# Nanobody design against dephospho-CoA kinase: design log

The target is a dephospho-CoA kinase from Bacteroidota, an enzyme that catalyses the last step of coenzyme A synthesis. The binder is a nanobody. Structures and outcomes on this page are all computed, and no affinity has been measured.

Target: MMKVGITGGIGSGKSTVCRLFARLGVAVYDSDAGAKRLMTEDAELRRRITDRFGAEAYADGTLNRTYLAGRVFSEAQALADLNAIVHPAVRADFAAWAEQQEGDYVILESALLFDAGFDACVDRTVAVLAPEALRIERTCRRDGRTPGEVRLRIAAQTDDDTLSAKADYTLVNILESDLEPAVAELHRIFSHEAHEH
Starting nanobody: QVQLQESGGGLVQAGGSLRLSCAASGSVFSKFATGWYRQAPGKQRELVAVIYGGKTAYADSVKGRFTISRDNAKNTVYLQMDSLRPEDTAVYYCNAELHGYLEADYWGQGTQVTVSS

A model of the two together, with the target as the first chain:
């Protein structure tokens, strides 16, 4: 099964692009949703988290996020240790999930595709970009933050030039109607490459 | 218990300087987006400076006068405030955010900065 990773910064519209691929029948795995689900539902992952962080990591069968966040904040190694437990489980879950899918290829959706090393799990990568003004507008509408705050958060992220240099493909998200033909073209490319092995 | 502890506030004449510190007990600031917010009486809290992954950004009202920096060895983030103006008078808050599947957001108690004419 061929695998394609899709990433994008705050307000770029990564999820919009993934929905367009889903409308073409492509299965999409959301890496953050997968991580949250596995930490809650996977017995082996729960055991490993409990072994490292204690039984307090879970309250009444649910993940105690406040406790884990406090440990991550207070211990220099805690975030690295938690990621070392969670990220391999997500990679394995994605791989197993991908083998159950029909079609030519699947998508891994990750905002931290490169930073978390999930690009190593895929055959091709796509960066979703957007003009700063649109990213600000979308983020303000979605989150209720001020334009000034959003601008500063965007400026502190990996810039578009860096993402473009790392990714195999880029999509610029200005209007959804302009995106549809671009997504259809990538769909043709990936479907063709999937048949080449 | 984990806390963000601001210090370095106080009263200063216009044109003066202050250095704010935000100390964290045992945290790793390199993995957090850390910033300084300020809130003047009757106004909304505003983000004035942020540091994440070695990159910094500043609000236009403070650019060129304020500098955010981080000392990972000391688990401390600083705000150097130069050429202070009366309109910089506010309570300044340190903030640290962790994004991703865990998501965390921490705030200090605030430190008062008062700039007299």
């Amino acid at each position: 099964m061929m695998k394609v990773g899709i990433t994008g910064g705050i307000g770029s519209g990564k999820s919009t692009v993934c929905r367009l691929f889903a409308r073409l029948g492509v299965a999409v795995y959301d890496s953050d949703a997968g991580a949250k689900r596995l930490m809650t539902e996977d017995a082996e992952l729960r055991r490993r988290i409990t072994d490292r962080f204690g039984a307090e990591a879970y309250a009444d069968g649910t993940l105690n996020r406040t406790y884990l966040a406090g440990r991550v904040f207070s211990e220099a190694q805690a975030l690295a240790d938690l990621n070392a437990i969670v990220h391999p489980a997500v990679r394995a879950d994605f791989a197993a999930w991908a083998e159950q899918q029909e079609g030519d290829y699947v998508i891994l959706e990750s905002a931290l595709l490169f930073d978390a090393g999930f690009d190593a799990c895929v055959d091709r990568t796509v960066a979703v970009l957007a003009p700063e003004a649109l990213r600000i507008e979308r983020t303000c509408r979605r989150d209720g933050r001020t334009p000034g705050e959003v601008r500063l958060r965007i400026a502190a992220q990996t810039d578009d030039d860096t993402l473009s240099a790392k990714a195999d493909y880029t999509l610029v998200n200005i209007l959804e109607s302009d995106l549809e033909p671009a997504v259809a073209e990538l769909h043709r490319i990936f479907s063709h490459e999937a048949h080449e092995h | 218990q984990v806390q963000l502890q601001e210090s370095g506030g106080g009263l200063v004449q216009a044109g003066g300087s202050l250095r704010l510190s935000c100390a964290a007990s045992g945290s790793v600031f390199s993995k957090f987006a850390t910033g300084w917010y300020r809130q003047a009486p009757g106004k909304q809290r505003e983000l004035v400076a942020v540091i994440y992954g070695g990159k910094t950004a500043y609000a236009d009202s403070v650019k060129g006068r304020f500098t955010i920096s981080r000392d990972n060895a000391k688990n401390t983030v600083y705000l150097q405030m130069d050429s202070l103006r009366p309109e910089d008078t506010a309570v300044y808050y340190c903030n640290a955010e962790l994004h991703g599947y865990l998501e965390a957001d921490y705030w200090g108690q605030g430190t008062q900065v008062t700039v007299s004419s």

Numbering runs sequentially along each chain as shown, not by an antibody scheme. Each design mutates the incumbent, the best design so far, and replaces it only if predicted to be better.

## The site

The nanobody sits on a mostly helical face of the target. At one end, the target's F73 meets framework residues V2, L4 and A24 and CDR1 residue F32. Beside it, CDR3 reaches a greasy patch: the binder's Y101 packs on A35, M39, L82 and V86 of the target and hydrogen-bonds to N83, while L102 packs on R65, L68 and A69. Y106 packs on F73 and hydrogen-bonds to the backbone of G70.

The other end is more polar. The binder's E97 pairs with the target's R153, D60 pairs with R151, and K55 reaches the backbone of Q157.

## 1. Positions 32, 100 and 106

The mutations are F to Y at position 32, G to R at position 100 and Y to W at position 106. Predicted affinity flag: down.

In the incumbent, Y106 packs on the target's F73 and hydrogen-bonds to the backbone of G70. W106 makes neither contact and packs on A69 instead. R100 gains a salt bridge with the target's D32, and Y32 trades V72 for L79. The new charge pair evidently doesn't make up for the losses, and the changed contacts at 106 are a plausible part of the cost.

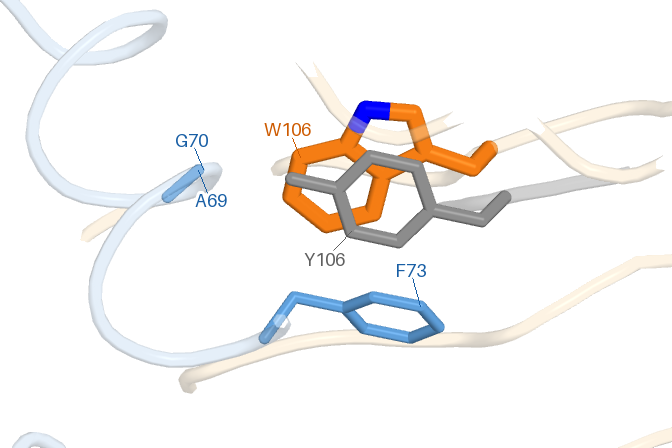
Y to W at position 106, near the target's A69, G70 and F73; the old side chain is gray, the new one orange and the target's residues blue. Here and below, any dashes link polar atoms that lie close in one sampled model; the description keeps to bonds found in a majority of the models.

## 2. Positions 26, 50 and 100

This design carries G to E at position 26, V to D at position 50 and G to D at position 100. Its predicted affinity goes down, by a large margin.

The model no longer places these residues reliably against the target, so their new contacts can't be read. In the incumbent, V50 packs on the target's L152, while G26 and G100 touch little. All three mutations add a negative charge. Putting one in place of greasy V50 is a likely problem, but the design doesn't separate the three.

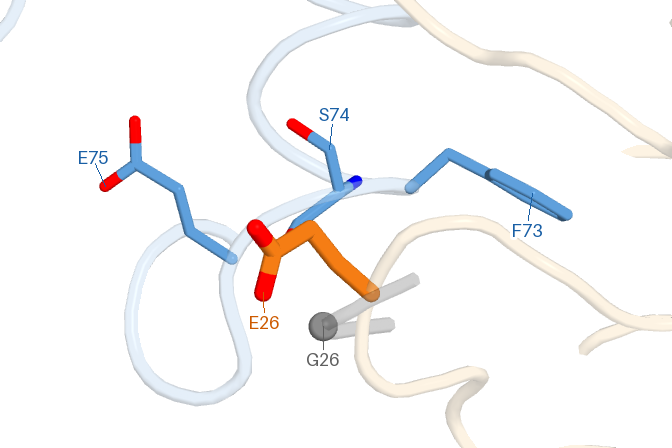
G to E at position 26, near the target's F73, S74 and E75.

## 3. Positions 101, 102 and 106

For the variant with Y to I at position 101, L to F at position 102 and Y to R at position 106, we'd expect binding to be weaker than the incumbent's.

Y101 spans four target residues and hydrogen-bonds to N83; I101 keeps only V86 and adds H87. F102 holds the old leucine contacts and gains L82. R106 still packs on F73 but loses the hydrogen bond to the backbone of G70. Isoleucine is smaller than tyrosine and has no hydroxyl, which fits the thinner contact at 101, though the share of each mutation is unknown.

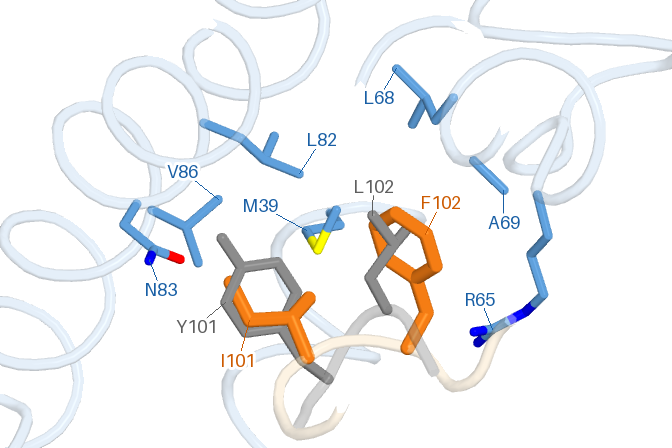
Y to I at position 101 and L to F at position 102, near the target's M39, R65, L68, A69, L82, N83 and V86.

## 4. Positions 55 and 100

The mutations are K to I at position 55 and G to H at position 100. Predicted affinity flag: down.

K55 packs on the target's A156 and hydrogen-bonds to the backbone of Q157. I55 keeps the packing but, having no polar group, can't keep the bond. H100 gains a hydrogen bond to N83 and packing on L79, yet Y101 loses its own bond to N83. The histidine may therefore replace a contact more than add one.

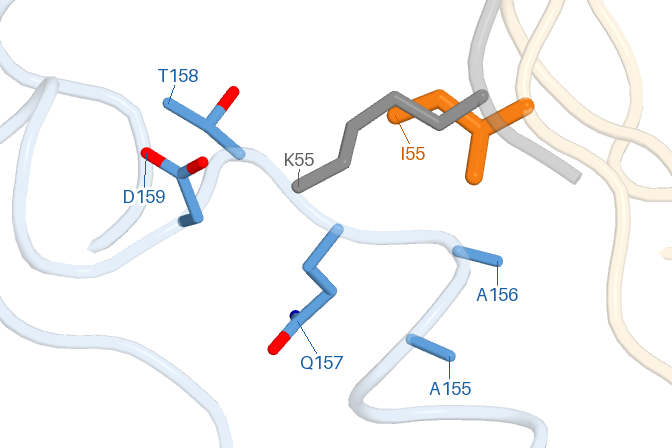
K to I at position 55, near the target's A155, A156, Q157, T158 and D159.

## 5. Positions 32 and 55

This design combines F to Y at position 32 with K to R at position 55. Its predicted affinity stays about the same, so the incumbent remains.

Y32 gives up V72 but hydrogen-bonds to the backbone of the target's F73. R55 hydrogen-bonds to the backbone of both A155 and Q157 and packs on A156 and Q157. Elsewhere, the backbone bond from Y58 to the target's R151 disappears. Arginine keeps lysine's positive charge and length, which fits the small net change.

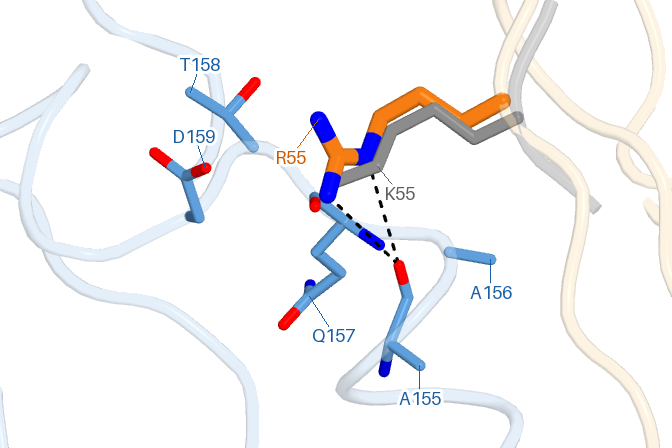
K to R at position 55, near the target's A155, A156, Q157, T158 and D159.

## 6. Positions 31, 52 and 103

For the variant with K to F at position 31, Y to R at position 52 and E to P at position 103, we'd expect binding to be on par with the incumbent's, which stays.

F31 packs on the target's L79 just as K31 does, and position 52 remains at the edge of the contact. The clear loss is at 103, where glutamate's salt bridge with the target's R65 vanishes and proline touches nothing steadily. That bridge may matter little, unless the other mutations hide its cost.

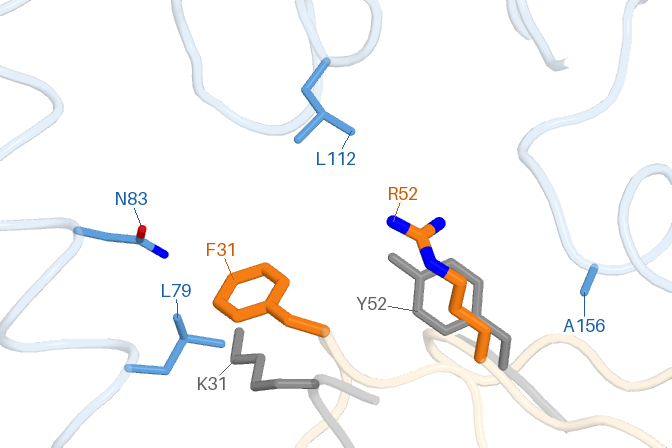
K to F at position 31 and Y to R at position 52, near the target's L79, N83, L112 and A156.

## 7. Positions 27 and 59

The mutations are S to W at position 27 and A to W at position 59. Predicted affinity flag: flat, with the incumbent kept.

S27 makes a backbone-to-backbone hydrogen bond with the target's F73; W27 packs on F73 instead. W59 packs on G148, where A59 has only slight contact with R151 and L152. Meanwhile Y37 loses its hydrogen bond to E149, and Y58 its backbone bond to R151. The added aromatic surface seems to be offset by lost polar contacts.

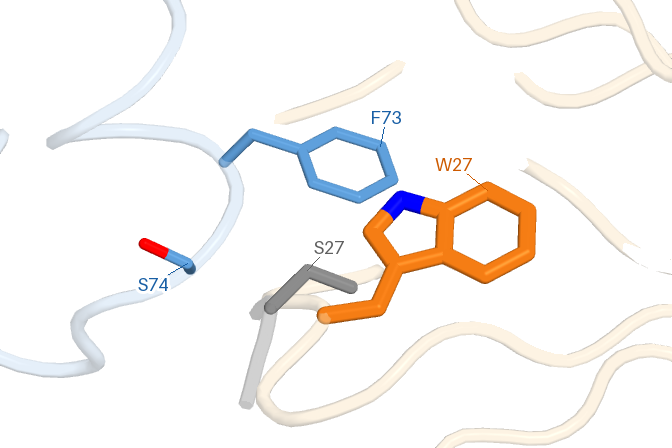
S to W at position 27, near the target's F73 and S74.

## 8. Positions 33 and 55

This design carries A to E at position 33 and K to R at position 55. Its predicted affinity goes up, and it becomes the incumbent.

A33 has no steady contact with the target, whereas E33 forms a salt bridge with R153. R55 hydrogen-bonds to the backbone of A155 and Q157, packs on A156 and Q157, and pairs with D159. The same arginine is roughly neutral alongside Y32 in design 5, so E33 is a reasonable suspect for the gain, though not an isolated one.

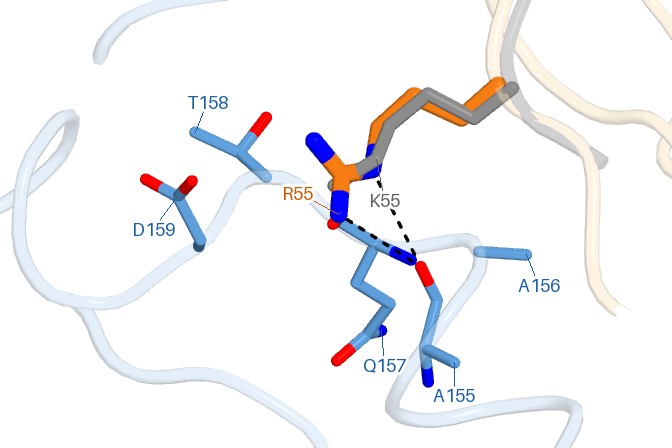
K to R at position 55, near the target's A155, A156, Q157, T158 and D159.

## 9. Positions 55 and 101

For the variant with R to L at position 55 and Y to F at position 101, we'd expect binding to be far weaker than the incumbent's.

L55 loses every polar contact R55 makes and only grazes the target's A156. F101 still packs on M39, L82 and V86 but drops A35 and, lacking a hydroxyl, the hydrogen bond to N83. The salt bridge between the binder's D60 and the target's R151 goes too. Lost polar contacts are the likely theme, with the two mutations' shares unknown.

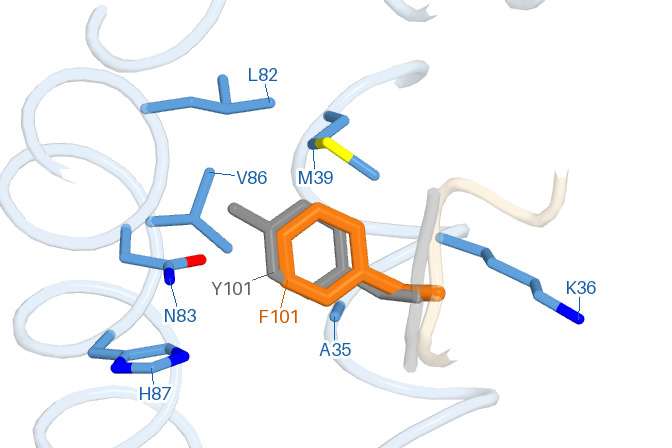
Y to F at position 101, near the target's A35, K36, M39, L82, N83, V86 and H87.

## 10. Positions 31 and 32

The mutations are K to D at position 31 and F to Y at position 32. Predicted affinity flag: up, and this design becomes the incumbent.

D31 packs on the target's L79, as K31 does. Y32 keeps F73 and loses V72. These contacts don't explain the gain: nothing new forms, and one contact goes. Reversing the charge at 31 may help in a way the contacts don't show.

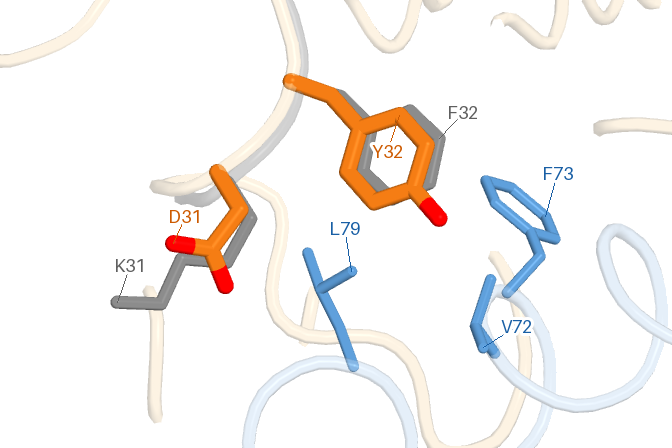
K to D at position 31 and F to Y at position 32, near the target's V72, F73 and L79.

## 11. Positions 29 and 55

This design carries F to L at position 29 and R to K at position 55. Its predicted affinity stays about the same, and the incumbent holds.

F29 packs on the target's F73, which L29 only brushes. K55 keeps the salt bridge with D159 and the packing on A156, but loses Q157 and T158. Keeping the positive charge at 55 probably limits the cost.

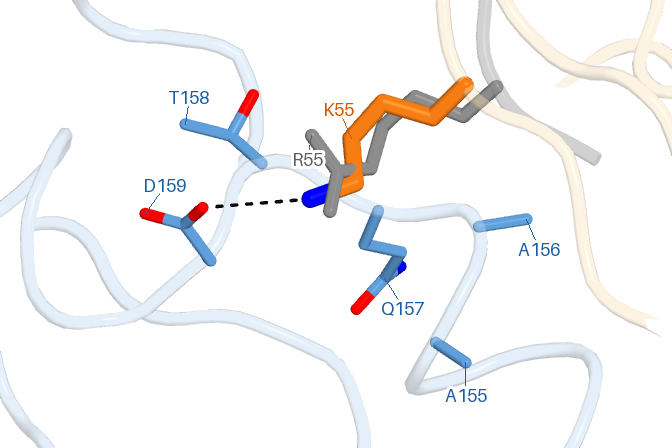
R to K at position 55, near the target's A155, A156, Q157, T158 and D159.

## 12. Positions 100 and 102

For the variant with G to L at position 100 and L to D at position 102, we'd expect binding to be far weaker than the incumbent's.

L102 packs on the target's L68, A69 and V72, and its backbone hydrogen-bonds to R65. D102 forms a salt bridge with R65 but leaves all three greasy neighbours. L100 packs on L112. A charged side chain suits that greasy patch poorly, and the salt bridge apparently doesn't repay the loss.

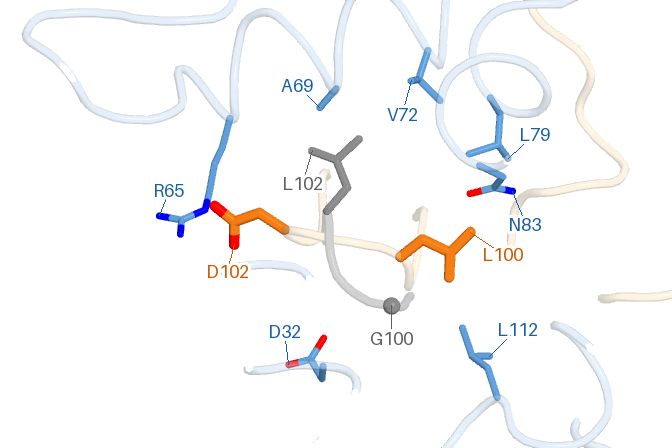
L to D at position 102 and G to L at position 100, near the target's D32, R65, A69, V72, L79, N83 and L112.

## 13. Positions 29, 57 and 98

The mutations are F to L at position 29, A to P at position 57 and L to R at position 98. Predicted affinity flag: up, and this design becomes the incumbent.

L29 packs on the target's F73 and R98 on L79, as the old residues do. P57 keeps L152 and A155 and adds A156, which fits its larger side chain. Nearby, E33 gains a hydrogen bond to Q157 and N95 one to R153, while L102 loses V72 and its backbone bond to R65. No single mutation can claim the gain.

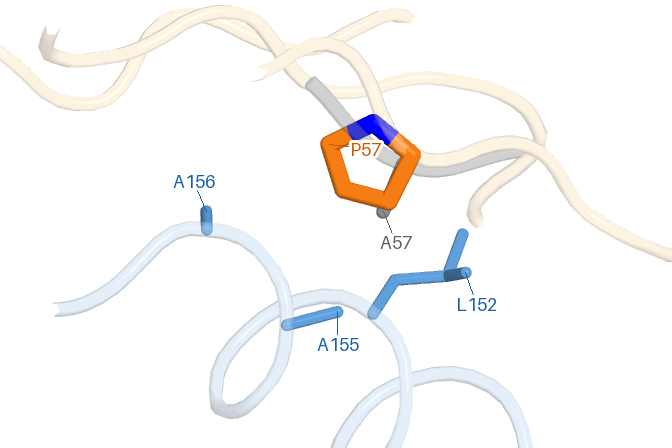
A to P at position 57, near the target's L152, A155 and A156.

## 14. Positions 97 and 102

This design combines E to R at position 97 with L to A at position 102. Its predicted affinity goes down.

E97 pairs with the target's R145 and R153. R97 sits close to those same positive charges, with a salt bridge to E149 as partial compensation. A102 is too small to keep the leucine's packing on R65, L68 and A69. Like charges at 97 and lost packing at 102 are both plausible causes.

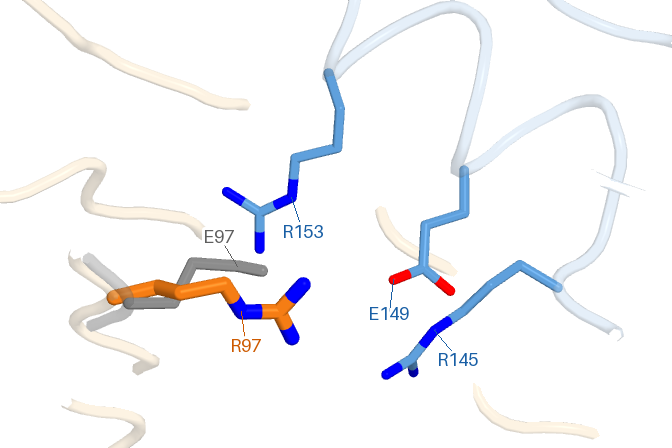
E to R at position 97, near the target's R145, E149 and R153.

## 15. Positions 28 and 58

For the variant with V to I at position 28 and Y to F at position 58, we'd expect binding to be on par with the incumbent's, which stays.

V28 packs on the target's A76, while I28 only skims E75, A76 and Q77. Position 58 is loosely held either way. E33 loses its hydrogen bond to Q157. Both swaps are conservative, which fits the flat prediction.

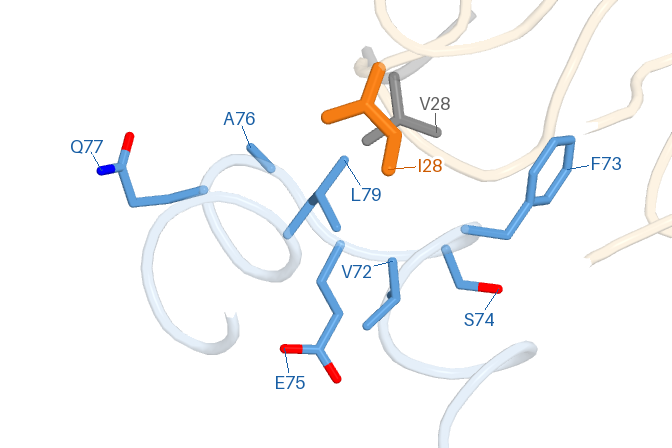
V to I at position 28, near the target's V72, F73, S74, E75, A76, Q77 and L79.

## The best design

The best design is the one from section 13, predicted to bind far better than the start. It carries L29, D31, Y32, E33, R55, P57 and R98.

Final nanobody: QVQLQESGGGLVQAGGSLRLSCAASGSVLSDYETGWYRQAPGKQRELVAVIYGGRTPYADSVKGRFTISRDNAKNTVYLQMDSLRPEDTAVYYCNAERHGYLEADYWGQGTQVTVSS

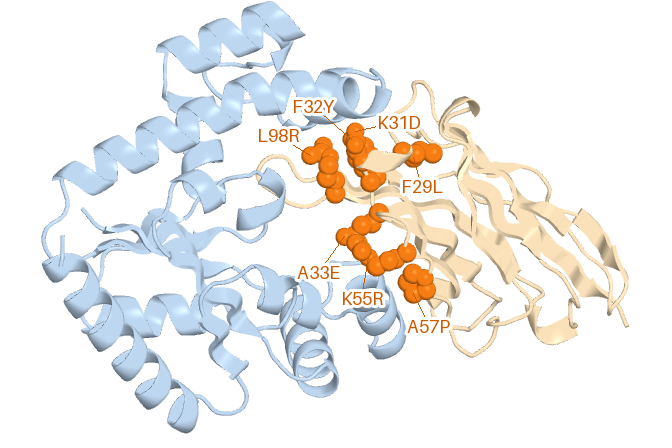
The whole final complex, target pale blue and binder pale orange, with the side chains that differ from the start as orange spheres.

## What this target wants from a binder

The predictions favor a greasy CDR3 tip with a few polar anchors. Keep tyrosine at 101: isoleucine and phenylalanine both appear in weaker designs, and both lose the bond to the target's N83. Keep leucine at 102, since aspartate and alanine each give up packing there. Phenylalanine keeps that packing, but its one design also changes 101 and 106. Tyrosine at 106 looks safest, as tryptophan and arginine both lose the bond to the backbone of G70.

Against the target's arginines, the predictions favor negative charge: glutamate at 97 and, less certainly, at 33. Position 55 suits a long, positive side chain. Lysine and arginine both serve, while isoleucine and leucine appear only in weaker designs.

Proline at 57 and aspartate at 31 come with gains, but never alone. Positions 27, 28, 58 and 59 tolerate the swaps tried. Avoid aspartate at 50, and be wary of replacing glycine at 100: arginine, aspartate, histidine and leucine all sit in weaker designs, though always beside other mutations.